# Reshaping a nanobody against a Curtobacterium prevent-host-death protein

A tryptophan sits in a loop just past a helix of the target, a prevent-host-death protein from Curtobacterium, and the starting nanobody gathers several side chains around it. All structures here are computed, and each binding change is a prediction about the modelled interface, not a measurement.

Target sequence: MTRRDGKPLVLTTKERSDDDEAVLDIAAQLIAAVTVNEHLPLHDRLAIPYPWLKMLSRADQQQFAREIVDVARGSFSLRQPRRLLLEMQAWRNSAEAIAAGWETTEPELLDEPVVVEKP

Starting nanobody: QVQLQESGGGLVQAGDSLRLSCTTSGSTSSINKVGWFRQAPGEEREFGASITRGGGTNYADSVKGRFTISRDNAKNTVYLQMNSLKAEDTAVYYCAAEAKLGPNTTTYLHYWGQGTQVTVSS

Predicted complex (target, then binder):
């Protein structure tokens, strides 16, 4: 029979502990958004805890909703929960750029070389 | 992922010139636009200038005619030439990049540098 009084200890940094708490908060908000007001599109439900989403285009809000759930699932499956935190921060950074005056990009193709991105 | 590093900030006197650099790394071929923002103490971050992959430039009215944005594709670096500096130009200057999320999306995400301090004394 294993004694319970001598539970093992884990040493960690304050930054790692704070990140773990932030990830848990995001996961809780995602669970709440997925389970409440199911008659609304997911991107509208996610905009309740994350109102900065409204700075993004409708298409980008929809893309966020599709990807953030998949990122969360993959991140926890790989035991890399900080990936979720980083992805959320990247989307928030985009909303902040638009709010700070970043103009919507227009296509620029005509007289200049265009680097074609390929997988 | 895209990483950005600003350099070239410092203390100068009113009327001086200063050149900021923003070096990009990581998935740099995905970058569509790079820009400069600034934030004075107690104020919101505001747009200054941007340059697109095709070389198109845009400037805020407050810096137009004094600041020039340019790029060196071989060095993955974007420059902000700041001339005729004024005390009101004192701020932390941030580089930002707009980059494609991935090859199969039309979504762009933004990445910020850490900022470089520019202080203009009168």
């Amino acid at each position: 029979m294993t004694r319970r009084d001598g539970k093992p200890l884990v040493l960690t940094t304050k930054e790692r502990s704070d990140d773990d708490e932030a990830v848990l908060d995001i996961a809780a908000q995602l669970i709440a958004a997925v389970t409440v007001n199911e008659h609304l599109p997911l991107h509208d439900r996610l905009a309740i805890p994350y109102p900065w989403l409204k700075m993004l285009s409708r298409a980008d809000q929809q893309q966020f909703a599709r990807e953030i759930v998949d990122v969360a699932r993959g991140s926890f499956s790989l035991r890399q929960p900080r990936r979720l935190l980083l992805e959320m921060q990247a989307w928030r950074n985009s909303a902040e750029a638009i709010a700070a005056g970043w103009e919507t990009t227009e296509p620029e193709l005509l007289d200049e070389p265009v680097v074609v991105e390929k997988p | 992922q895209v990483q950005l590093q600003e350099s070239g900030g410092g203390l100068v006197q009113a009327g001086d010139s200063l050149r900021l650099s923003c070096t990009t790394s990581g998935s740099t071929s995905s970058i569509n636009k790079v820009g400069w923002f600034r934030q004075a103490p107690g104020e919101e971050r505001e747009f200054g200038a941007s340059i697109t992959r095709g070389g198109g430039t845009n400037y805020a009215d407050s810096v137009k005619g004094r600041f020039t944005i340019s790029r060196d594709n071989a060095k993955n670096t974007v420059y902000l030439q700041m001339n005729s500096l004024k005390a009101e130009d004192t701020a932390v200057y941030y580089c930002a990049a707009e980059a494609k999320l991935g090859p199969n999306t039309t979504t762009y995400l933004h990445y910020w540098g850490q900022g470089t301090q520019v202080t203009v004394s009168s």

Numbering is sequential along each chain, with no antibody scheme. The tryptophan is target W102, contacted by binder K33, F37, E98 and H110. Substitutions are always in the binder, and each variant is built on and compared with the current lead, initially the starting nanobody.

## L109D

Binder L109, in CDR3, packs against target W91. In the presence of L109D, predicted binding appears diminished, and the starting design remains the lead. The model cannot place this variant reliably. A short, charged side chain is probably a poor substitute for leucine against an aromatic ring.

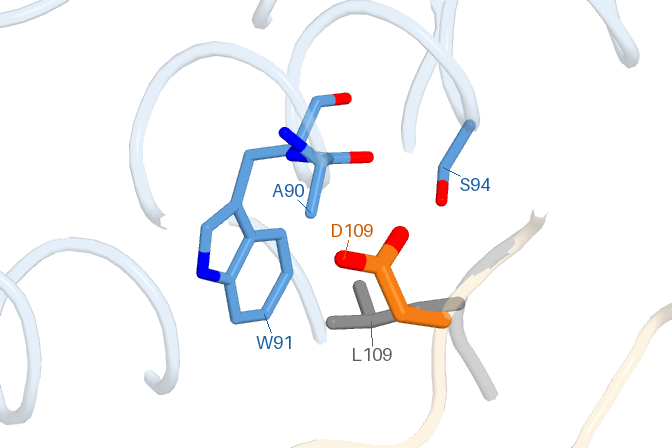
L109D, laid onto the earlier pose near target A90, W91 and S94, with the old side chain gray, the new one orange and target residues blue. Each close-up shows one of several predicted models, with close polar atoms joined by dashes; the text follows the consensus of the predictions, so the two can differ.

## H110M

Binder H110, in CDR3, hydrogen-bonds to target S94 and W102 and packs against both and A97. With H110M, the predicted outcome is an improvement, making this the current lead.

Methionine keeps the packing and the backbone bond to S94, and also reaches target N93. The pose shifts, bringing binder F47 and S50 against target W102 and binder F37 against target A97. A flexible, nonpolar side chain may seat the surrounding surface better, outweighing histidine's lost hydrogen bonds.

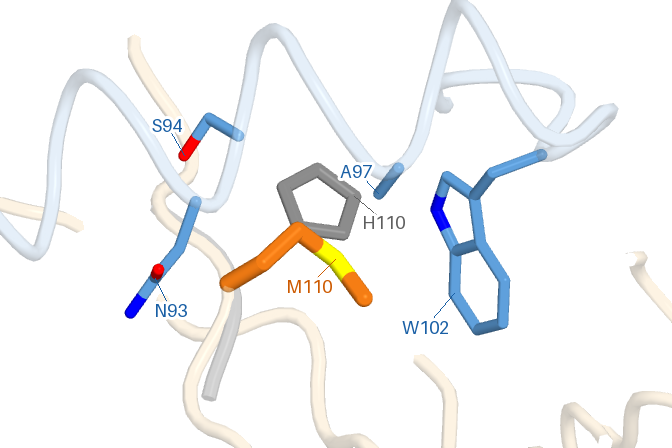
H110M beside target N93, S94, A97 and W102.

## E98H + T107R

In CDR3, binder E98 hydrogen-bonds to target W102 and T105, while binder T107 bonds to target D60 and packs on W91. Through E98H + T107R, predicted affinity falls, and the lead stands.

The arginine forms a salt bridge with target D60, but the histidine only packs on W102, and the pose moves. The lost hydrogen bonds may cost more than the salt bridge repays, though the two effects cannot be separated.

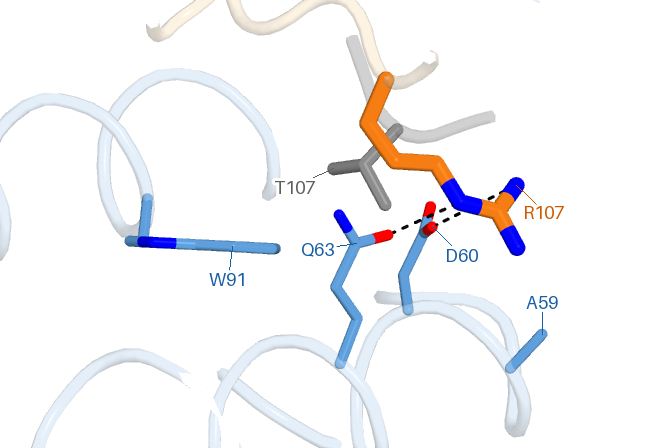
T107R with target A59, D60, Q63 and W91.

## S50G + N58L

In CDR2, binder S50 rests against target W102, and binder N58 grazes target E103. In the presence of S50G + N58L, predicted binding appears sharply diminished, so neither is kept. No dependable pose emerges. Removing a side chain beside the tryptophan could be responsible, as could placing leucine near a carboxylate.

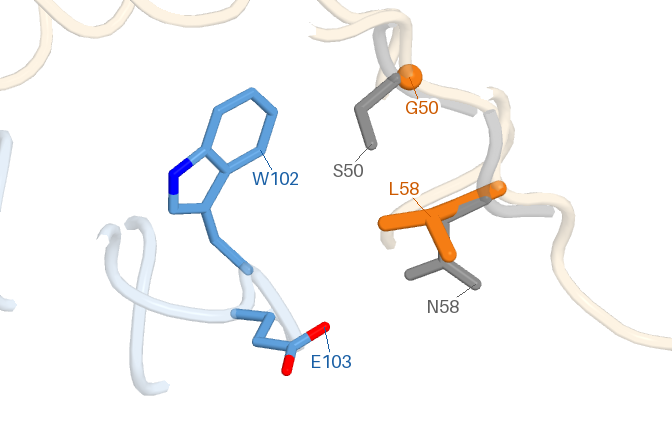
S50G + N58L near target W102 and E103.

## K33S

Binder K33, in CDR1, lies against target W102 and hydrogen-bonds to the backbone of E103. The change to K33S brings a predicted decline and is dropped. Serine still touches the tryptophan, but the backbone bond disappears and the pose shifts. Lysine's reach probably lets it serve both partners.

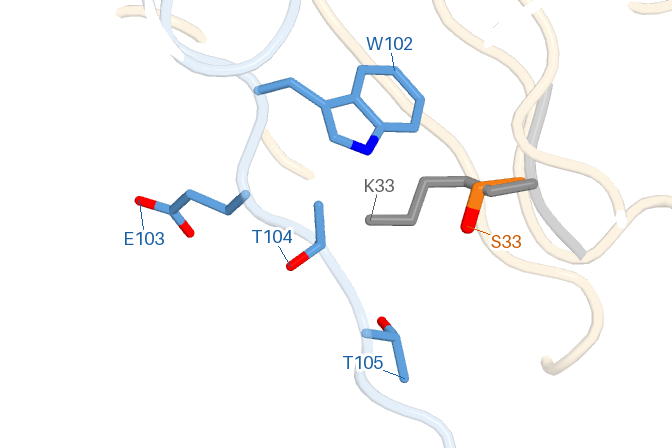
K33S beside target W102, E103, T104 and T105.

## N32R + M110F

Binder N32, in CDR1, hydrogen-bonds to target T105, and binder M110 packs among target N93, S94, A97 and W102. With N32R + M110F, predicted affinity falls, leaving the lead unchanged.

Arginine finds no steady partner. Phenylalanine retains methionine's contacts, but the pose shifts and binder L101 leaves target E67 and W91. Either the lost bond or the stiffer ring might explain the result.

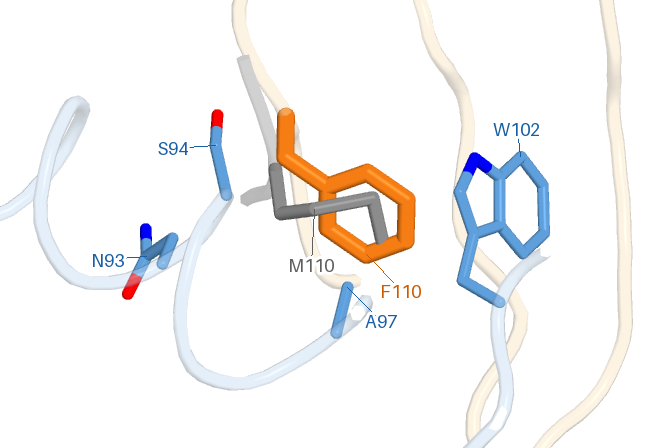
M110F among target N93, S94, A97 and W102.

## G102Y

Binder G102, in CDR3, has no lasting contact with the target. In the presence of G102Y, predicted binding appears enhanced, and this variant becomes the current lead.

The tyrosine hydrogen-bonds to target E87. Binder L101 moves from target E67 and W91 onto E87, and binder K100 gains a salt bridge with target E108. Replacing glycine probably both adds a useful contact and restrains the loop.

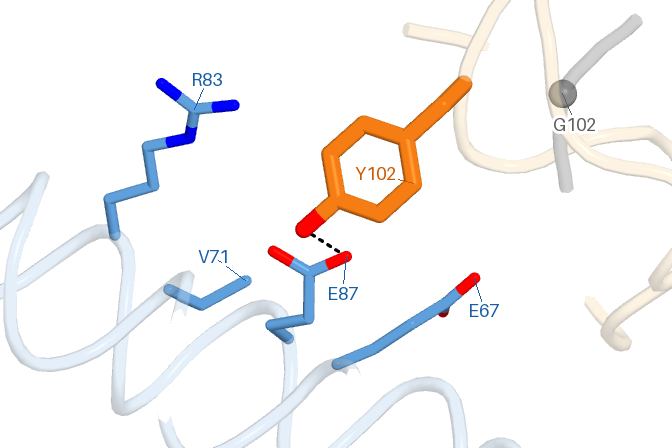
G102Y near target E67, V71, R83 and E87.

## T107S

Binder T107 now packs on target W91. For T107S, the predicted outcome is essentially no change, and the lead keeps threonine. Serine touches the same ring, suggesting that the methyl group adds little here.

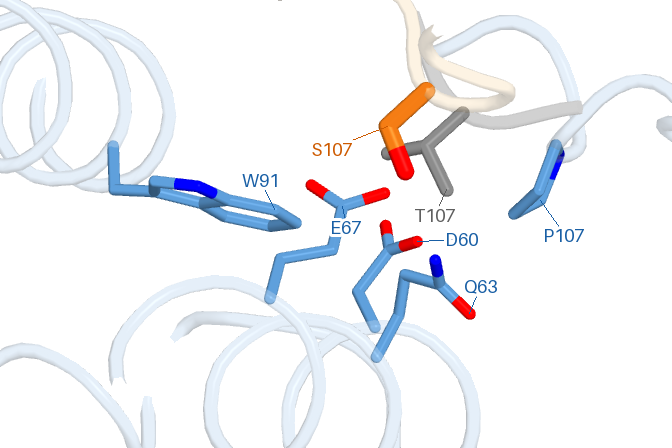
T107S with target D60, Q63, E67, W91 and P107.

## E98Y

Binder E98 hydrogen-bonds to target W102 and to both side chain and backbone of target T105. Through E98Y, predicted affinity falls, and glutamate stays.

Tyrosine packs on W102 without making those bonds, and binder N32, K100 and Y108 also lose contacts. The carboxylate seems to hold the target loop in a way that aromatic packing cannot.

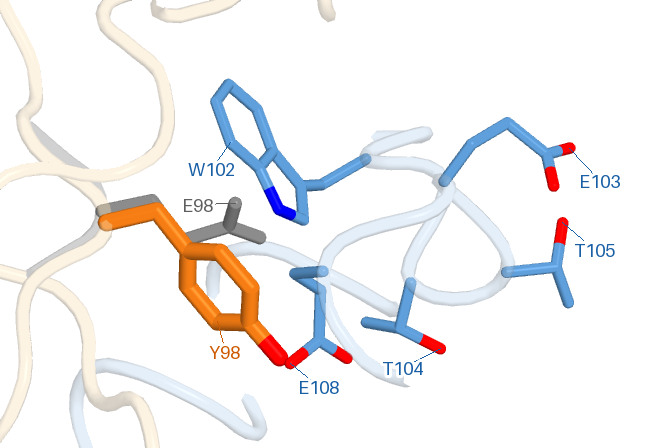
E98Y near target W102, E103, T104, T105 and E108.

## K33Y + Y108M

Binder K33 engages target W102 and E103, while binder Y108, in CDR3, packs on target T105 and bonds to E108. In the presence of K33Y + Y108M, predicted binding appears greatly diminished, and the pair is discarded. The model settles on no reliable complex. Both substitutions remove a hydrogen-bonding partner of the same target stretch, so either could be at fault.

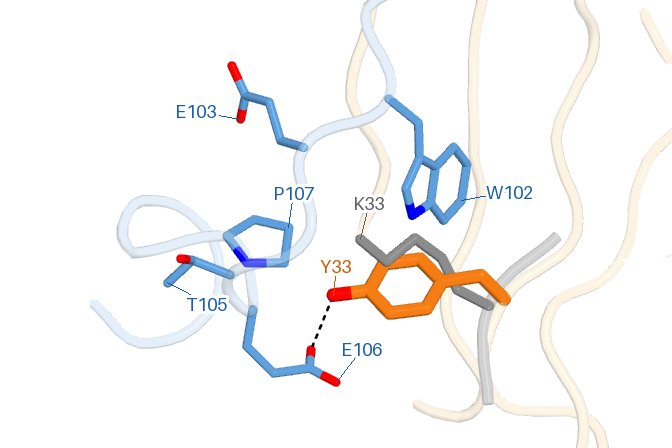
K33Y beside target W102, E103, T105, E106 and P107.

## N58D + E98Q

Binder N58 sits just within reach of target E103, and binder E98 bonds to target W102 and T105. Changing them to N58D + E98Q gives a predicted decline, and the lead holds.

Aspartate puts a negative charge near target E103, which probably repels it. Glutamine, despite resembling glutamate, only packs on W102, as histidine and tyrosine did. Both changes may contribute.

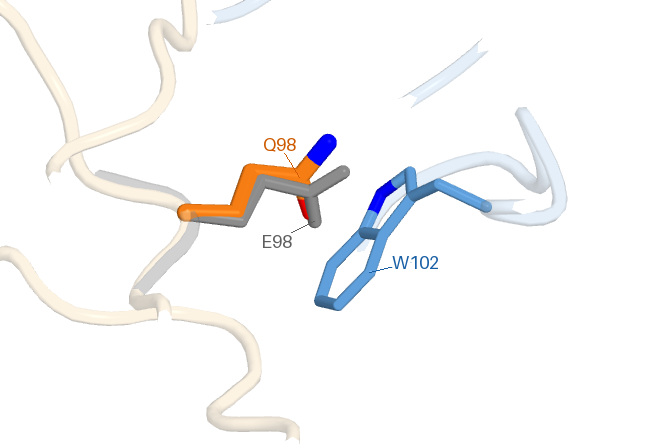
E98Q beside target W102, with the old binder laid onto the new pose.

## N32S

Binder N32 hydrogen-bonds to target T105. With N32S, predicted affinity holds about steady, and the substitution is not adopted. Serine only brushes T105, so asparagine's bond appears dispensable in this lead.

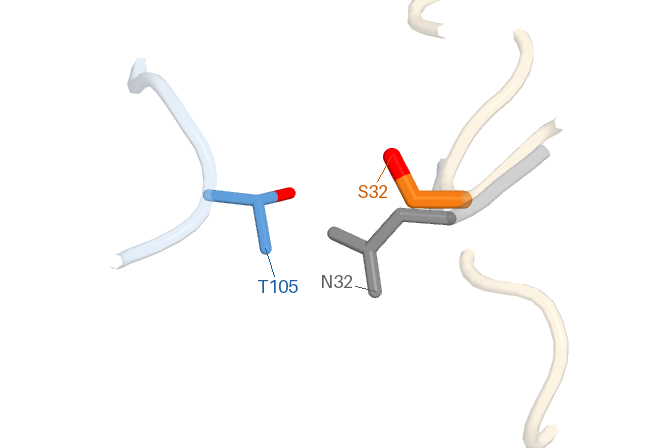
N32S beside target T105.

## N32R + T106P

Binder N32 bonds to target T105, and binder T106, in CDR3, packs on target P107 and E108. In the presence of N32R + T106P, predicted binding appears enhanced, and both enter the current lead.

Arginine packs on target T105, while proline lies lightly against target Q63 and E67. In the shifted pose, binder T107 bonds to target E67, although binder K100 loses its salt bridge. Proline may favor a loop shape facing that helix, but neither substitution is isolated. N32R also appeared in an earlier unfavorable pair, so its context may matter.

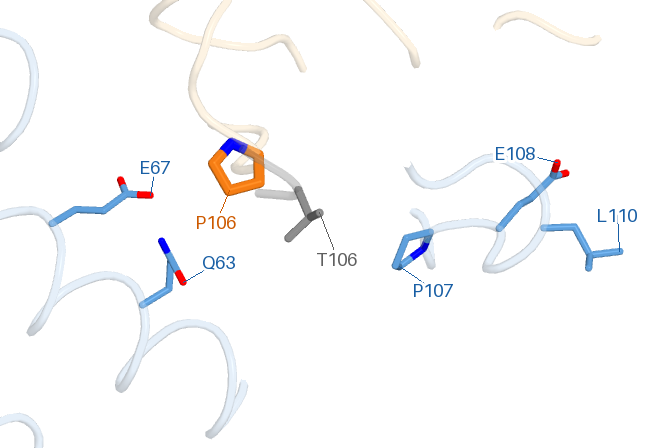
T106P with target Q63, E67, P107, E108 and L110.

## G35I

Binder G35, in CDR1, makes only glancing contact with target W102. G35I produces a steep predicted decline and is rejected. No trustworthy pose is found. Glycine probably leaves room for the tryptophan that a branched side chain would take away.

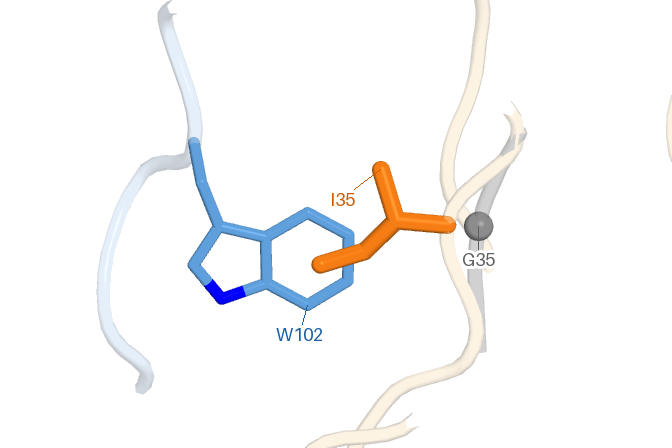
G35I laid onto the earlier pose beside target W102.

## L101T + T107S

In CDR3, binder L101 packs on target E87, while binder T107 bonds to target E67 and touches W91. Through L101T + T107S, predicted affinity rises, giving a new current lead.

T101 hydrogen-bonds to target E87, a plausible advantage of a hydroxyl over leucine beside an acid. S107 keeps threonine's contacts and adds a backbone bond to target E67. T107S alone was neutral, but in a different lead, so the credit stays with the pair.

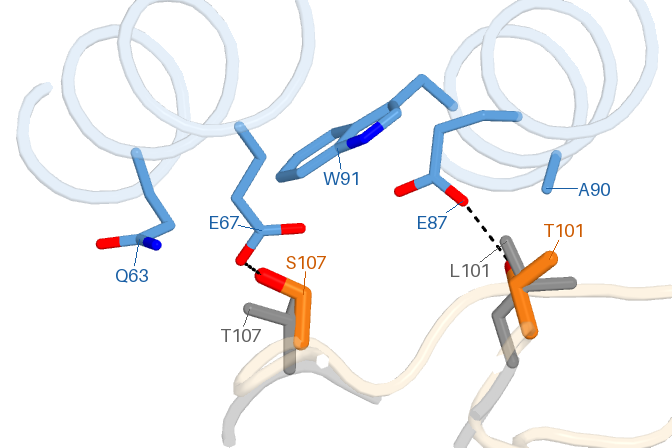
L101T + T107S with target Q63, E67, E87, A90 and W91.

## R32T

Binder R32 packs on target T105 and now bonds to its backbone. In the presence of R32T, predicted binding appears strongly diminished, and arginine is retained.

Threonine only skims target T105, L110 and V114. The pose shifts, and CDR3 loses hydrogen bonds to target E87 and the backbone-mediated bond to E67. A short side chain was tolerated here earlier, so the dependence on arginine seems particular to this later arrangement.

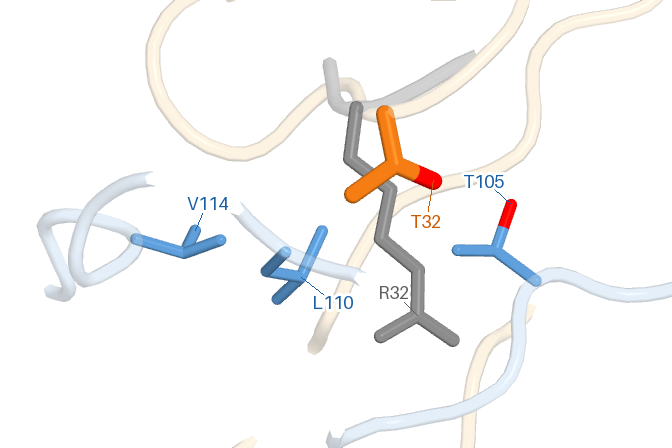
R32T near target T105, L110 and V114.

## What this target wants

The best design carries N32R + L101T + G102Y + T106P + T107S + H110M. It is predicted to bind far better than the start, with a confidently modelled interface.

Final nanobody: QVQLQESGGGLVQAGDSLRLSCTTSGSTSSIRKVGWFRQAPGEEREFGASITRGGGTNYADSVKGRFTISRDNAKNTVYLQMNSLKAEDTAVYYCAAEAKTYPNTPSYLMYWGQGTQVTVSS

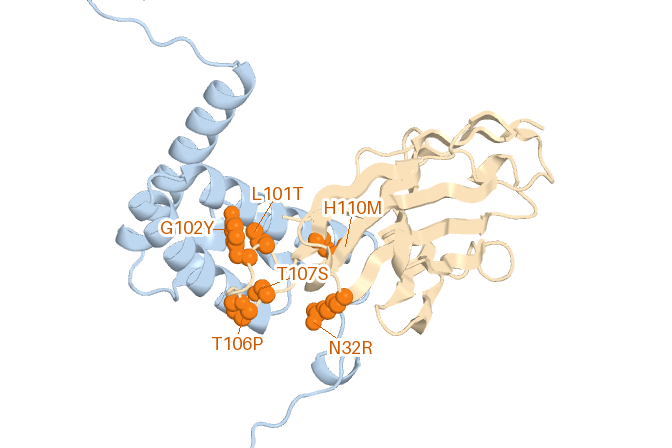
The final complex, with the target pale blue, the binder pale orange and the changed side chains as orange spheres.

The predictions favor enclosing target W102 with binder F37, F47, S50 and a flexible, nonpolar M110, while G35 leaves room. They also favor polar anchors along the target loop: a carboxylate at binder 98, lysine at 33 and, in the final arrangement, arginine at 32.

Along the target helices, the favored pattern is hydrophobic L109 against target W91, with small hydroxyl side chains at binder 101 and 107 facing target E87 and E67. Binder P106 packs on target E67, and binder Y102 ends up against target R83.

The predictions argue against bulk at binder 35, an acid at 109, shortening K33 or the final R32, and replacing E98. Evidence from paired substitutions also suggests caution about negative charge near target E103 and about changing binder S50 and N58 together.